# Side-chain replacements in a minibinder against a CCA-adding enzyme domain protein

The target was the CCA-adding enzyme C-terminal domain-containing protein from the Rhizobium/Agrobacterium group.

Target sequence: MPKDAERLAALAARLRLSKAETRFLDHFARAPKPAESIKDAVFDRDLYRYGTEGIIAVLKLELASARTRAEDDSGAMARTARLSALLKRAEAFVKPQFPLSGADVLAAGVEPGPRVGKVLKTIEDEWVAASFAADRAKLIARIKDLSGT

Starting minibinder: DEEEEEEEEELAGLTAKELADLLEKAMKYFQKAFEKAEEAGEDDEEFDKQRDKFKKLVKKAIKLLQIIIKAN

Structure prediction before any mutation:
């Protein structure tokens, strides 16, 4: 099945599908298909960025396929085990709470306007890339670094 | 509704091979509908005449995927 969200959206529109059917296709198409070798930290970042629902659906479909091949293919047994582990991780995922808001950016001296949102997004992206490790104080210090230019 | 309930009961009795066949069928439906939509291009009268047929194929594929996801 095609995973290109733009192509699937065009198909849904041309066929006049319902909102529910279109939403299903969109969520399915936007969910990244995890590589078998994906590291847990990368997978967690995907879960944060894309949400769990679509990724869980993709994993369940891949797992159903992998289970039917496991009896005939040793590689499929290893893939089935890995997919099962990723599914359990996605089902247990609790979305980390980003500890800053626009108020923090304003308090650091950034003037009201579009830059507030841009700074906040940059810091959120850095926090996600660092696997949610930085605490509030470090993130606030990061605001000052970015706005000091 | 009764159609959805009946399908769920049938799915509960399916073997792993039967579920795999259902998944493969769903994927073929999506691929066929997608290829036909792209082959039609703009202003393709054949596609417009068959829109309901393509729509039914895609709806069936979505339903099959939802059944498989629910079963797992």
């Amino acid at each position: 099945m095609p995973k290109d969200a733009e192509r699937l959206a065009a198909l849904a529109a041309r066929l006049r599908l319902s909102k529910a059917e279109t939403r299903f296709l969109d969520h399915f198409a936007r969910a990244p298909k995890p590589a078998e070798s994906i590291k847990d930290a990368v997978f967690d970042r995907d879960l944060y960025r894309y949400g769990t629902e679509g990724i869980i659906a993709v994993l369940k479909l891949e797992l159903a396929s992998a289970r039917t091949r496991a009896e005939d293919d040793s590689g499929a047994m290893a893939r089935t085990a890995r997919l099962s582990a990723l599914l359990k991780r996605a089902e247990a995922f609790v979305k980390p709470q980003f500890p800053l808001s626009g108020a923090d950016v304003l308090a650091a001296g950034v003037e009201p306007g579009p830059r507030v949102g841009k700074v906040l997004k940059t810091i959120e992206d850095e926090w996600v890339a660092a696997s949610f490790a930085a605490d509030r104080a470090k993130l606030i210090a990061r605001i000052k670094d970015l706005s000091g230019t | 509704d009764e159609e959805e309930e009946e399908e769920e009961e049938e799915l509960a009795g399916l073997t792993a091979k039967e579920l795999a066949d259902l998944l493969e069928k769903a994927m073929k439906y999506f691929q066929k509908a997608f290829e036909k939509a792209e082959e039609a291009g703009e202003d393709d009268e054949e596609f417009d005449k068959q829109r309901d047929k393509f729509k039914k194929l895609v709806k069936k594929a979505i339903k099959l995927l939802q059944i498989i996801i629910k079963a797992n």

All structures and binding outcomes here were computed, and none was measured in an experiment.

## Step 1: F47V/R51E

Predicted binding was greatly reduced by F47V/R51E. In the starting design's third helix, F47 lay against target R14 and L15, while R51 touched target L15 and R16 and hydrogen-bonded to the R14 backbone. The variant could not be placed reliably. Glutamate might seem a good match for nearby arginines, but it cannot donate that hydrogen bond, and valine offers less surface than phenylalanine. Either loss could have mattered, and the starting design remained the parent.

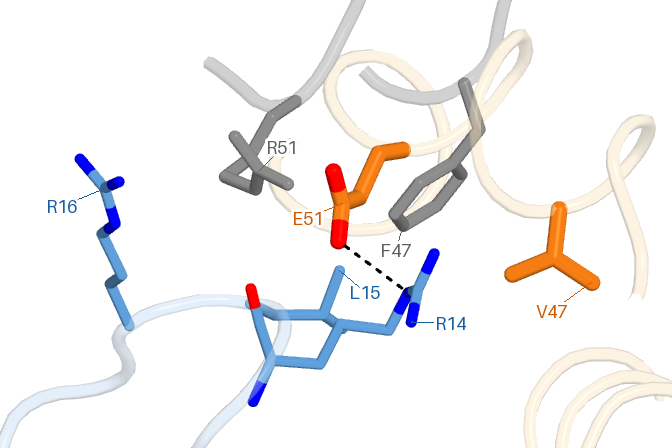
R51E and F47V near target R14, L15 and R16, with old side chains in gray, new ones in orange and target residues in blue. Throughout, dashed lines are the polar contacts of just the one model drawn; the text counts only contacts that most of the models share.

## Step 2: A40L

A40L left predicted binding essentially unchanged. Neither alanine nor leucine at this second-helix position made a consistent contact with the target, so the added nonpolar surface apparently had nothing to cover. The parent was kept.

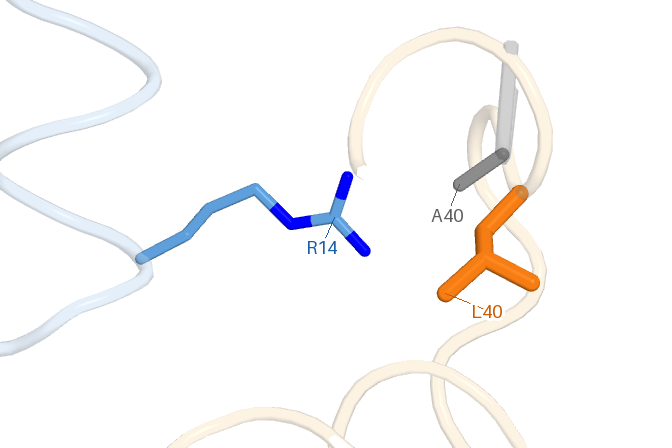
A40L beside target R14.

## Step 3: A16D/A37T

With A16D/A37T, predicted binding improved. Binder A16 had rested against target T68, whereas D16 made a backbone hydrogen bond with T68 and touched target R67, a suitable neighbor for an acid. Farther along the second helix, A37 had only grazed target L11 and R14, and the larger threonine settled against both.

Binder D48 also gained a salt bridge with target R14, although binder R51 now lay near that same positive charge. Either replacement could have supplied the benefit, and both entered the new parent.

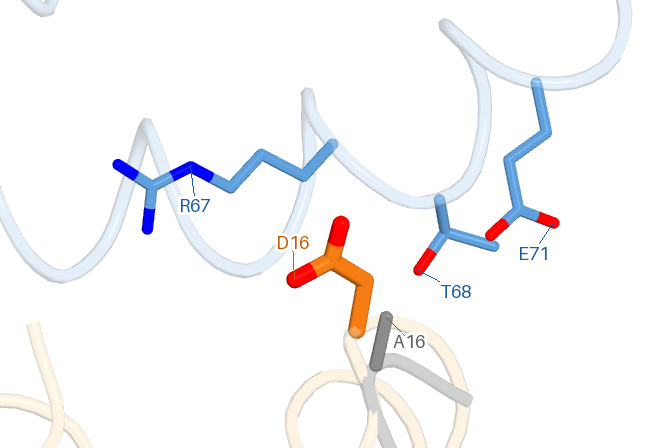
A16D with target R67, T68 and E71.

## Step 4: K17E/A40L

K17E/A40L made little difference to predicted binding. Binder position 17 only brushed target T68 with either charge, and L40 lost the alanine's marginal contact with target R14. The salt bridge from binder D48 to R14 disappeared, but so did the like-charge approach of binder R51, and these effects may have offset each other. Neither replacement was retained.

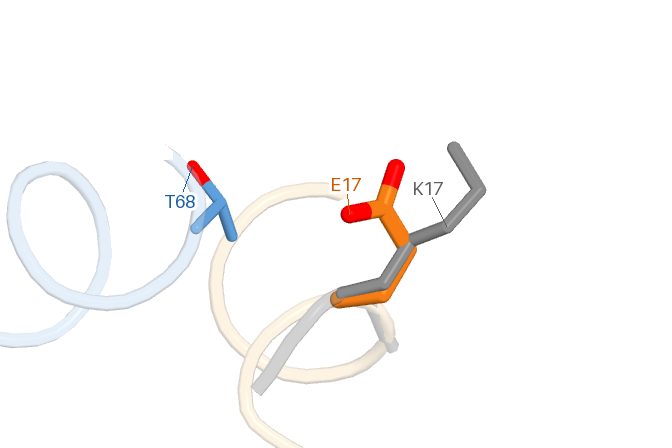
K17E near target T68.

## Step 5: T37F/I69E

Predicted binding was reduced by T37F/I69E. Binder T37 had touched target L11 and R14, while F37 reached L11 and L15 and made a backbone hydrogen bond with R14. In the third helix, I69 had covered target F24, A57 and L61, but E69 merely skimmed target A57 and K60.

A charge is a poor substitute on such a nonpolar patch, which could explain the decline. However, binder R51 also lost its hydrogen bond to target R14, and binder K59 its salt bridge with target E21. The pair was discarded.

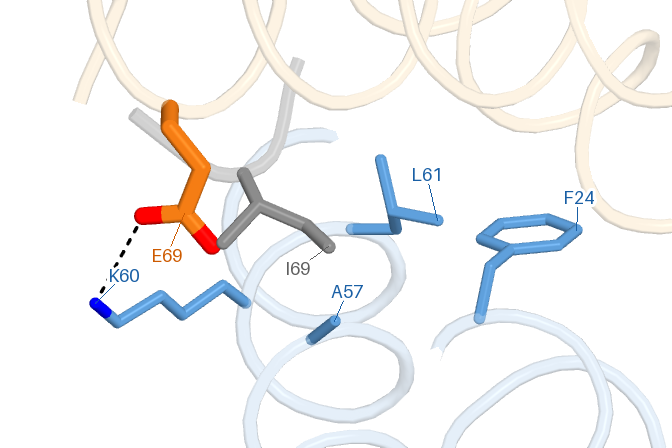
I69E among target F24, A57, K60 and L61.

## Step 6: F47I/K55E

F47I/K55E sharply reduced predicted binding. The parent's F47 contacted target R14 and L15, and its K55 lay along target L15 and L17 while hydrogen-bonding to the R16 backbone. No dependable arrangement emerged for the variant. As in step 1, an aromatic ring and a hydrogen-bond donor were removed together, so their contributions could not be separated. The parent stayed.

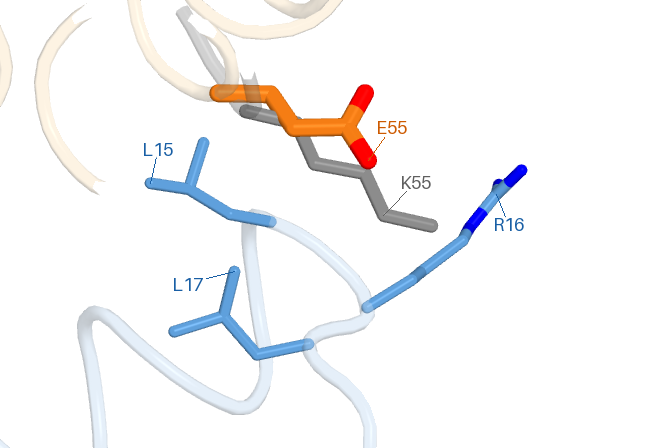
K55E next to target L15, R16 and L17.

## Step 7: V58Y

The single replacement V58Y reduced predicted binding. In the third helix, valine had fitted against target L15 and L17, but tyrosine touched only L15. Binder T37 and D48 also lost their contacts with target R14, which formed a salt bridge with binder D44 instead. The ring was probably too bulky for this spot and disturbed its surroundings, so V58 was kept.

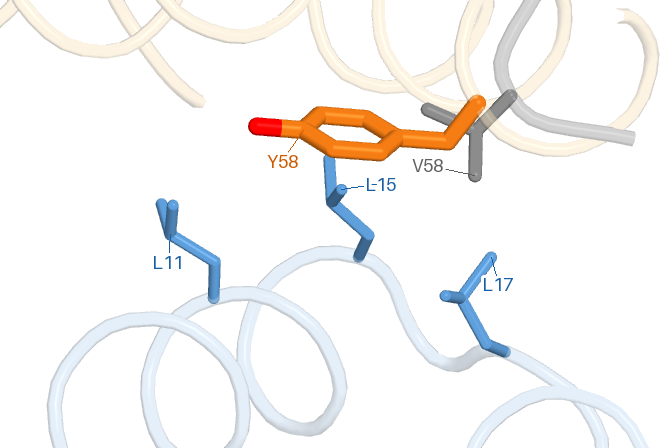
V58Y with target L11, L15 and L17.

## Step 8: F47K/K59A

Predicted binding fell steeply with F47K/K59A. Lysine put a positive charge where the binder's ring had met target R14 and L15, and alanine removed the group that formed a salt bridge with target E21. Both were plausible liabilities, but the modelled complex was too uncertain to show new contacts. Neither was carried forward.

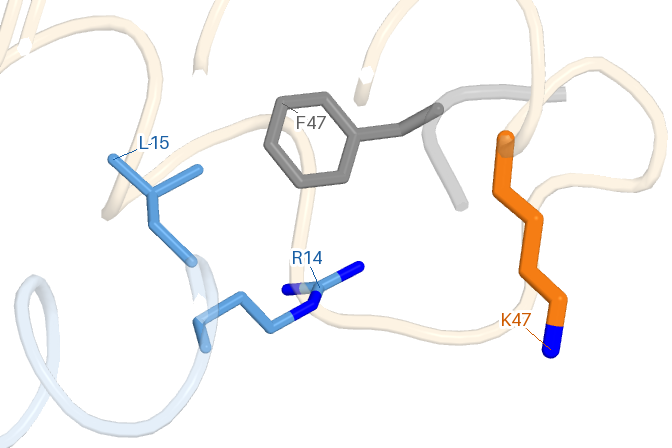
F47K near target R14 and L15, with the variant laid onto the parent's pose.

## Step 9: L65Y

L65Y improved predicted binding. The third-helix leucine had contacted target F24 and L61, and tyrosine kept both while also reaching target M1. Unlike position 58, this site seemed to have room for a ring, which could cover more nonpolar surface. Since it was the only replacement, the gain belonged to Y65, and the variant became the parent.

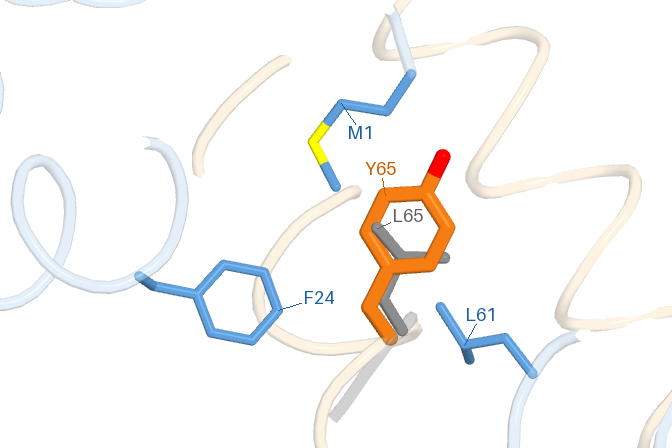
L65Y with target M1, F24 and L61.

## Step 10: F54Y

After F54Y, predicted binding was about the same. Both rings sat against target L15 from the binder's third helix, and the added hydroxyl found no new partner on the target. The parent retained F54.

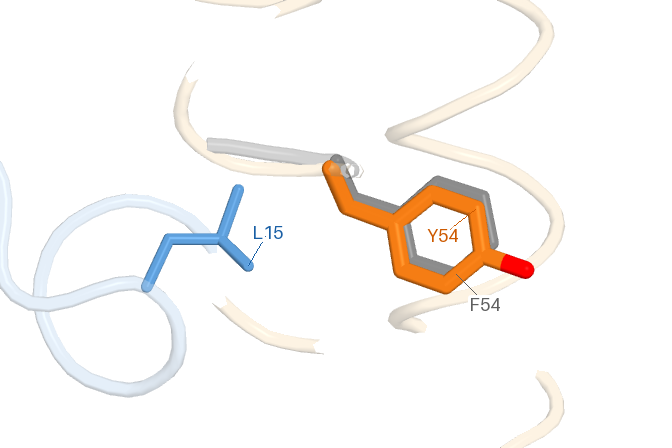
F54Y beside target L15.

## Step 11: K59F/I69V

K59F/I69V greatly reduced predicted binding. Binder K59 had paired with target E21, and I69 had spanned target F24, A57, K60 and L61. The variant had no trustworthy placement. Phenylalanine cannot form a salt bridge and valine has less reach than isoleucine, so either could have contributed. Both were dropped.

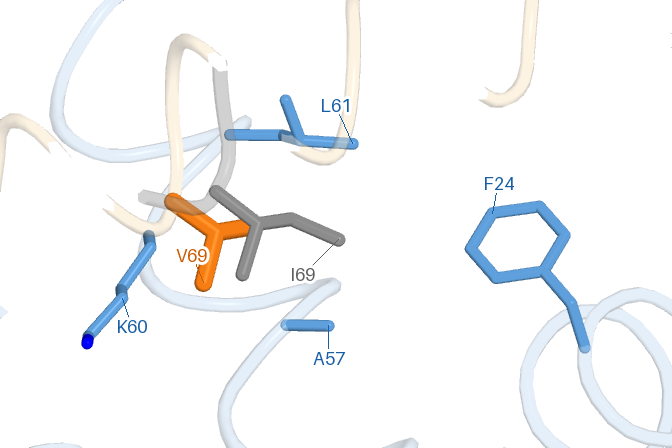
I69V among target F24, A57, K60 and L61.

## Step 12: F30I/V58A

Predicted binding was much reduced by F30I/V58A. From the second helix, F30 had nestled among target M1, P2, L8, L11 and L25, while binder V58 had met target L15 and L17. The variant's position was unresolved, but shrinking both side chains probably left nonpolar surface poorly filled. The parent was kept.

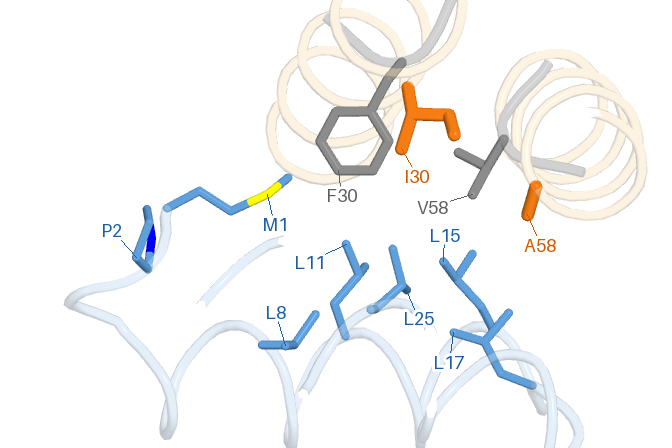
F30I and V58A with target M1, P2, L8, L11, L15, L17 and L25.

## Step 13: A20L/N72L

A20L/N72L gave improved predicted binding. In the second helix, A20 had hardly reached target A64 and T68, whereas L20 made firm contact with A64. The binder's terminal N72 had hydrogen-bonded to target R67 and the K60 backbone. L72 gave up those bonds but lay against target K60 and A64.

Nearby, binder D16 shifted toward target A64 and L23 gained contact with target L61, which binder Y65 and I68 lost. Covering the small, nonpolar A64 may have outweighed the lost hydrogen bonds, although neither leucine was tried alone. Both joined the parent.

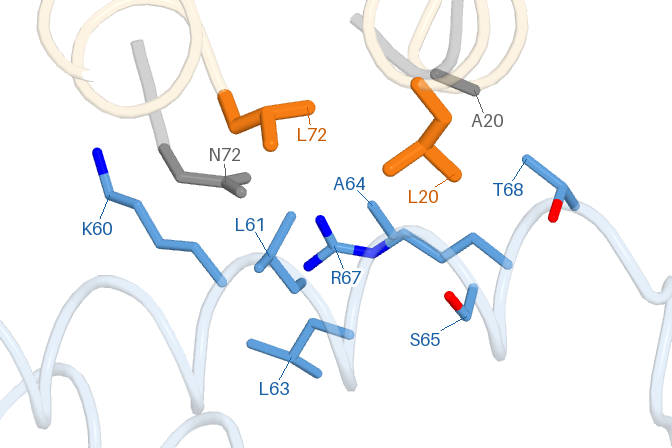
N72L and A20L along target K60, L61, L63, A64, S65, R67 and T68.

## Step 14: F47D/R51D

F47D/R51D reduced predicted binding. Binder F47 had covered target R14 and L15, but D47 scarcely touched R14. D51 formed a salt bridge with R14 and kept contact with L15, yet lacked the arginine's hydrogen bond to the target backbone. Binder G41 and D48 also lost their bonds to R14. Complementary charge apparently could not make up for these losses, and the pair was set aside.

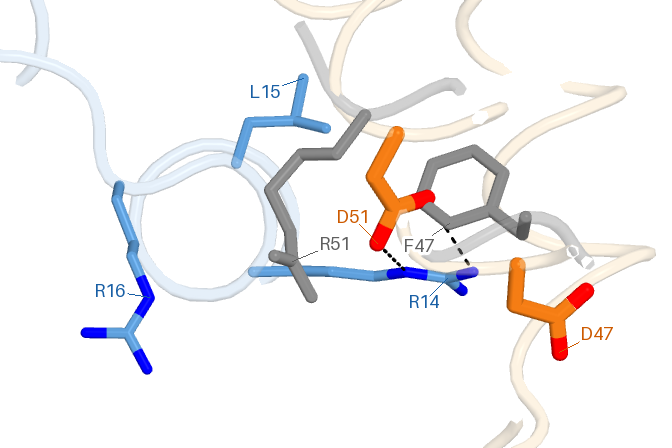
R51D and F47D near target R14, L15 and R16.

## Step 15: F34E/E42Q

Predicted binding was strongly reduced with F34E/E42Q. The second-helix F34 had rested on target P2, R7 and L11, all of which E34 only grazed. In the binder's loop, position 42 remained at the fringe of target R14 with either residue. Loss of the ring was therefore the likelier cause, though binder T37 also lost contact with target R14 and L15. The parent stayed.

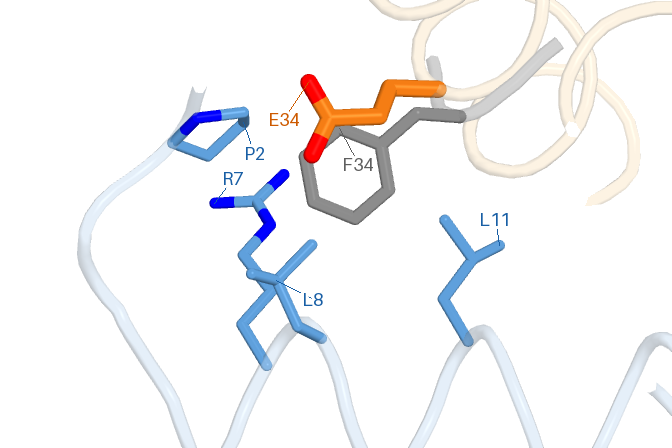
F34E with target P2, R7, L8 and L11.

## Step 16: F30L/Q66M

F30L/Q66M brought a large reduction in predicted binding. Of the target residues around binder F30, leucine retained M1 but lost P2, L8, L11 and L25. In the third helix, M66 kept the glutamine's contact with target F24 and added F28. Binder K55 and V58 also withdrew from target L15. Together with step 12, this suggested that position 30 needed the ring's size and shape as well as its nonpolar character. Neither replacement was kept.

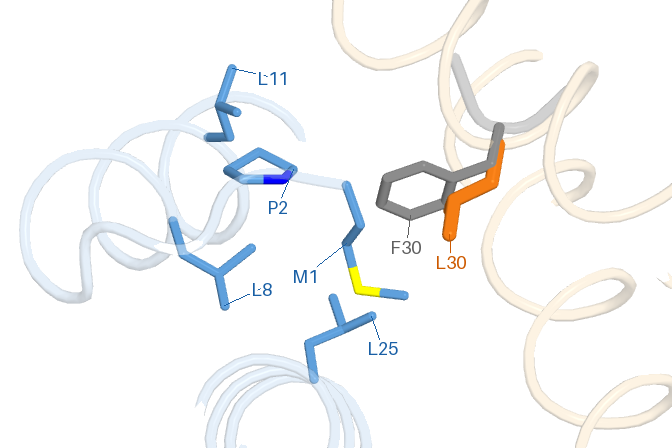
F30L among target M1, P2, L8, L11 and L25.

## Step 17: F47Q/Q66Y

With F47Q/Q66Y, predicted binding was greatly reduced. Binder Q47 still touched target R14 but lost the phenylalanine's contact with L15. Y66 left target F24, where the glutamine had sat, and only brushed target E53. Each replacement thus gave up a nonpolar partner, which may explain the result, and the parent was retained.

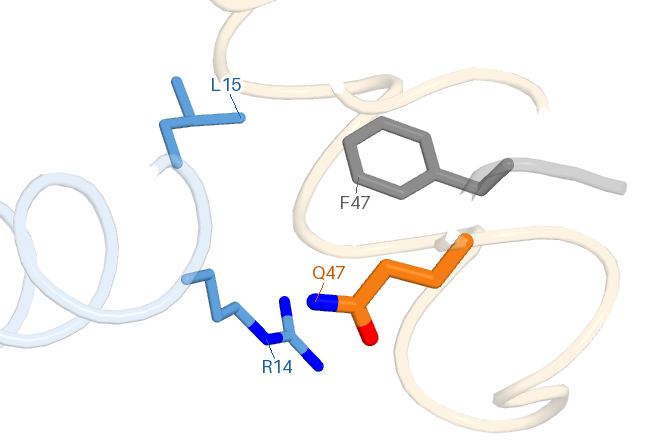
F47Q near target R14 and L15.

## The resulting design

The best design was the parent from step 13, carrying A16D/A20L/A37T/L65Y/N72L. Its predicted binding was greatly improved over the start, and its interface was modelled with confidence. In that model, binder D16 formed a salt bridge with target R67, and Y65 contacted target M1, F24, F28 and A57.

Final sequence: DEEEEEEEEELAGLTDKELLDLLEKAMKYFQKAFEKTEEAGEDDEEFDKQRDKFKKLVKKAIKLYQIIIKAL

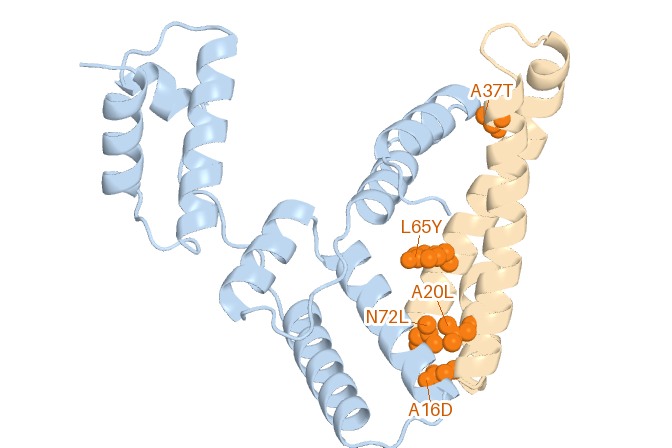
The whole final complex, with the target in pale blue, the binder in pale orange and side chains that differ from the start as orange spheres.

## What the predictions favor for this target

The predictions favored broad nonpolar coverage, with phenylalanines at binder position 30 against target M1, P2, L8, L11 and L25, at 34 against P2, R7 and L11, and at 47 against R14 and L15. Every variant lacking one of these rings fared worse, although each carried a second replacement.

Single replacements gave the clearest guidance on size: tyrosine was preferred at binder position 65 beside target F24, and compact valine at 58 beside target L15 and L17. Paired replacements supported isoleucine at binder position 69, threonine at 37, and leucines at 20 and 72 around target A64.

Among the binder's polar residues, the favored design had R51 and K55 donating hydrogen bonds to the target backbone at R14 and R16, K59 paired with target E21, and D16 near target R67. Changes at binder positions 17, 40 and 54 offered no predicted gain. The predictions argued against shrinking the central nonpolar side chains, crowding position 58, or trading rings and backbone hydrogen bonds for acids simply because target arginines were nearby.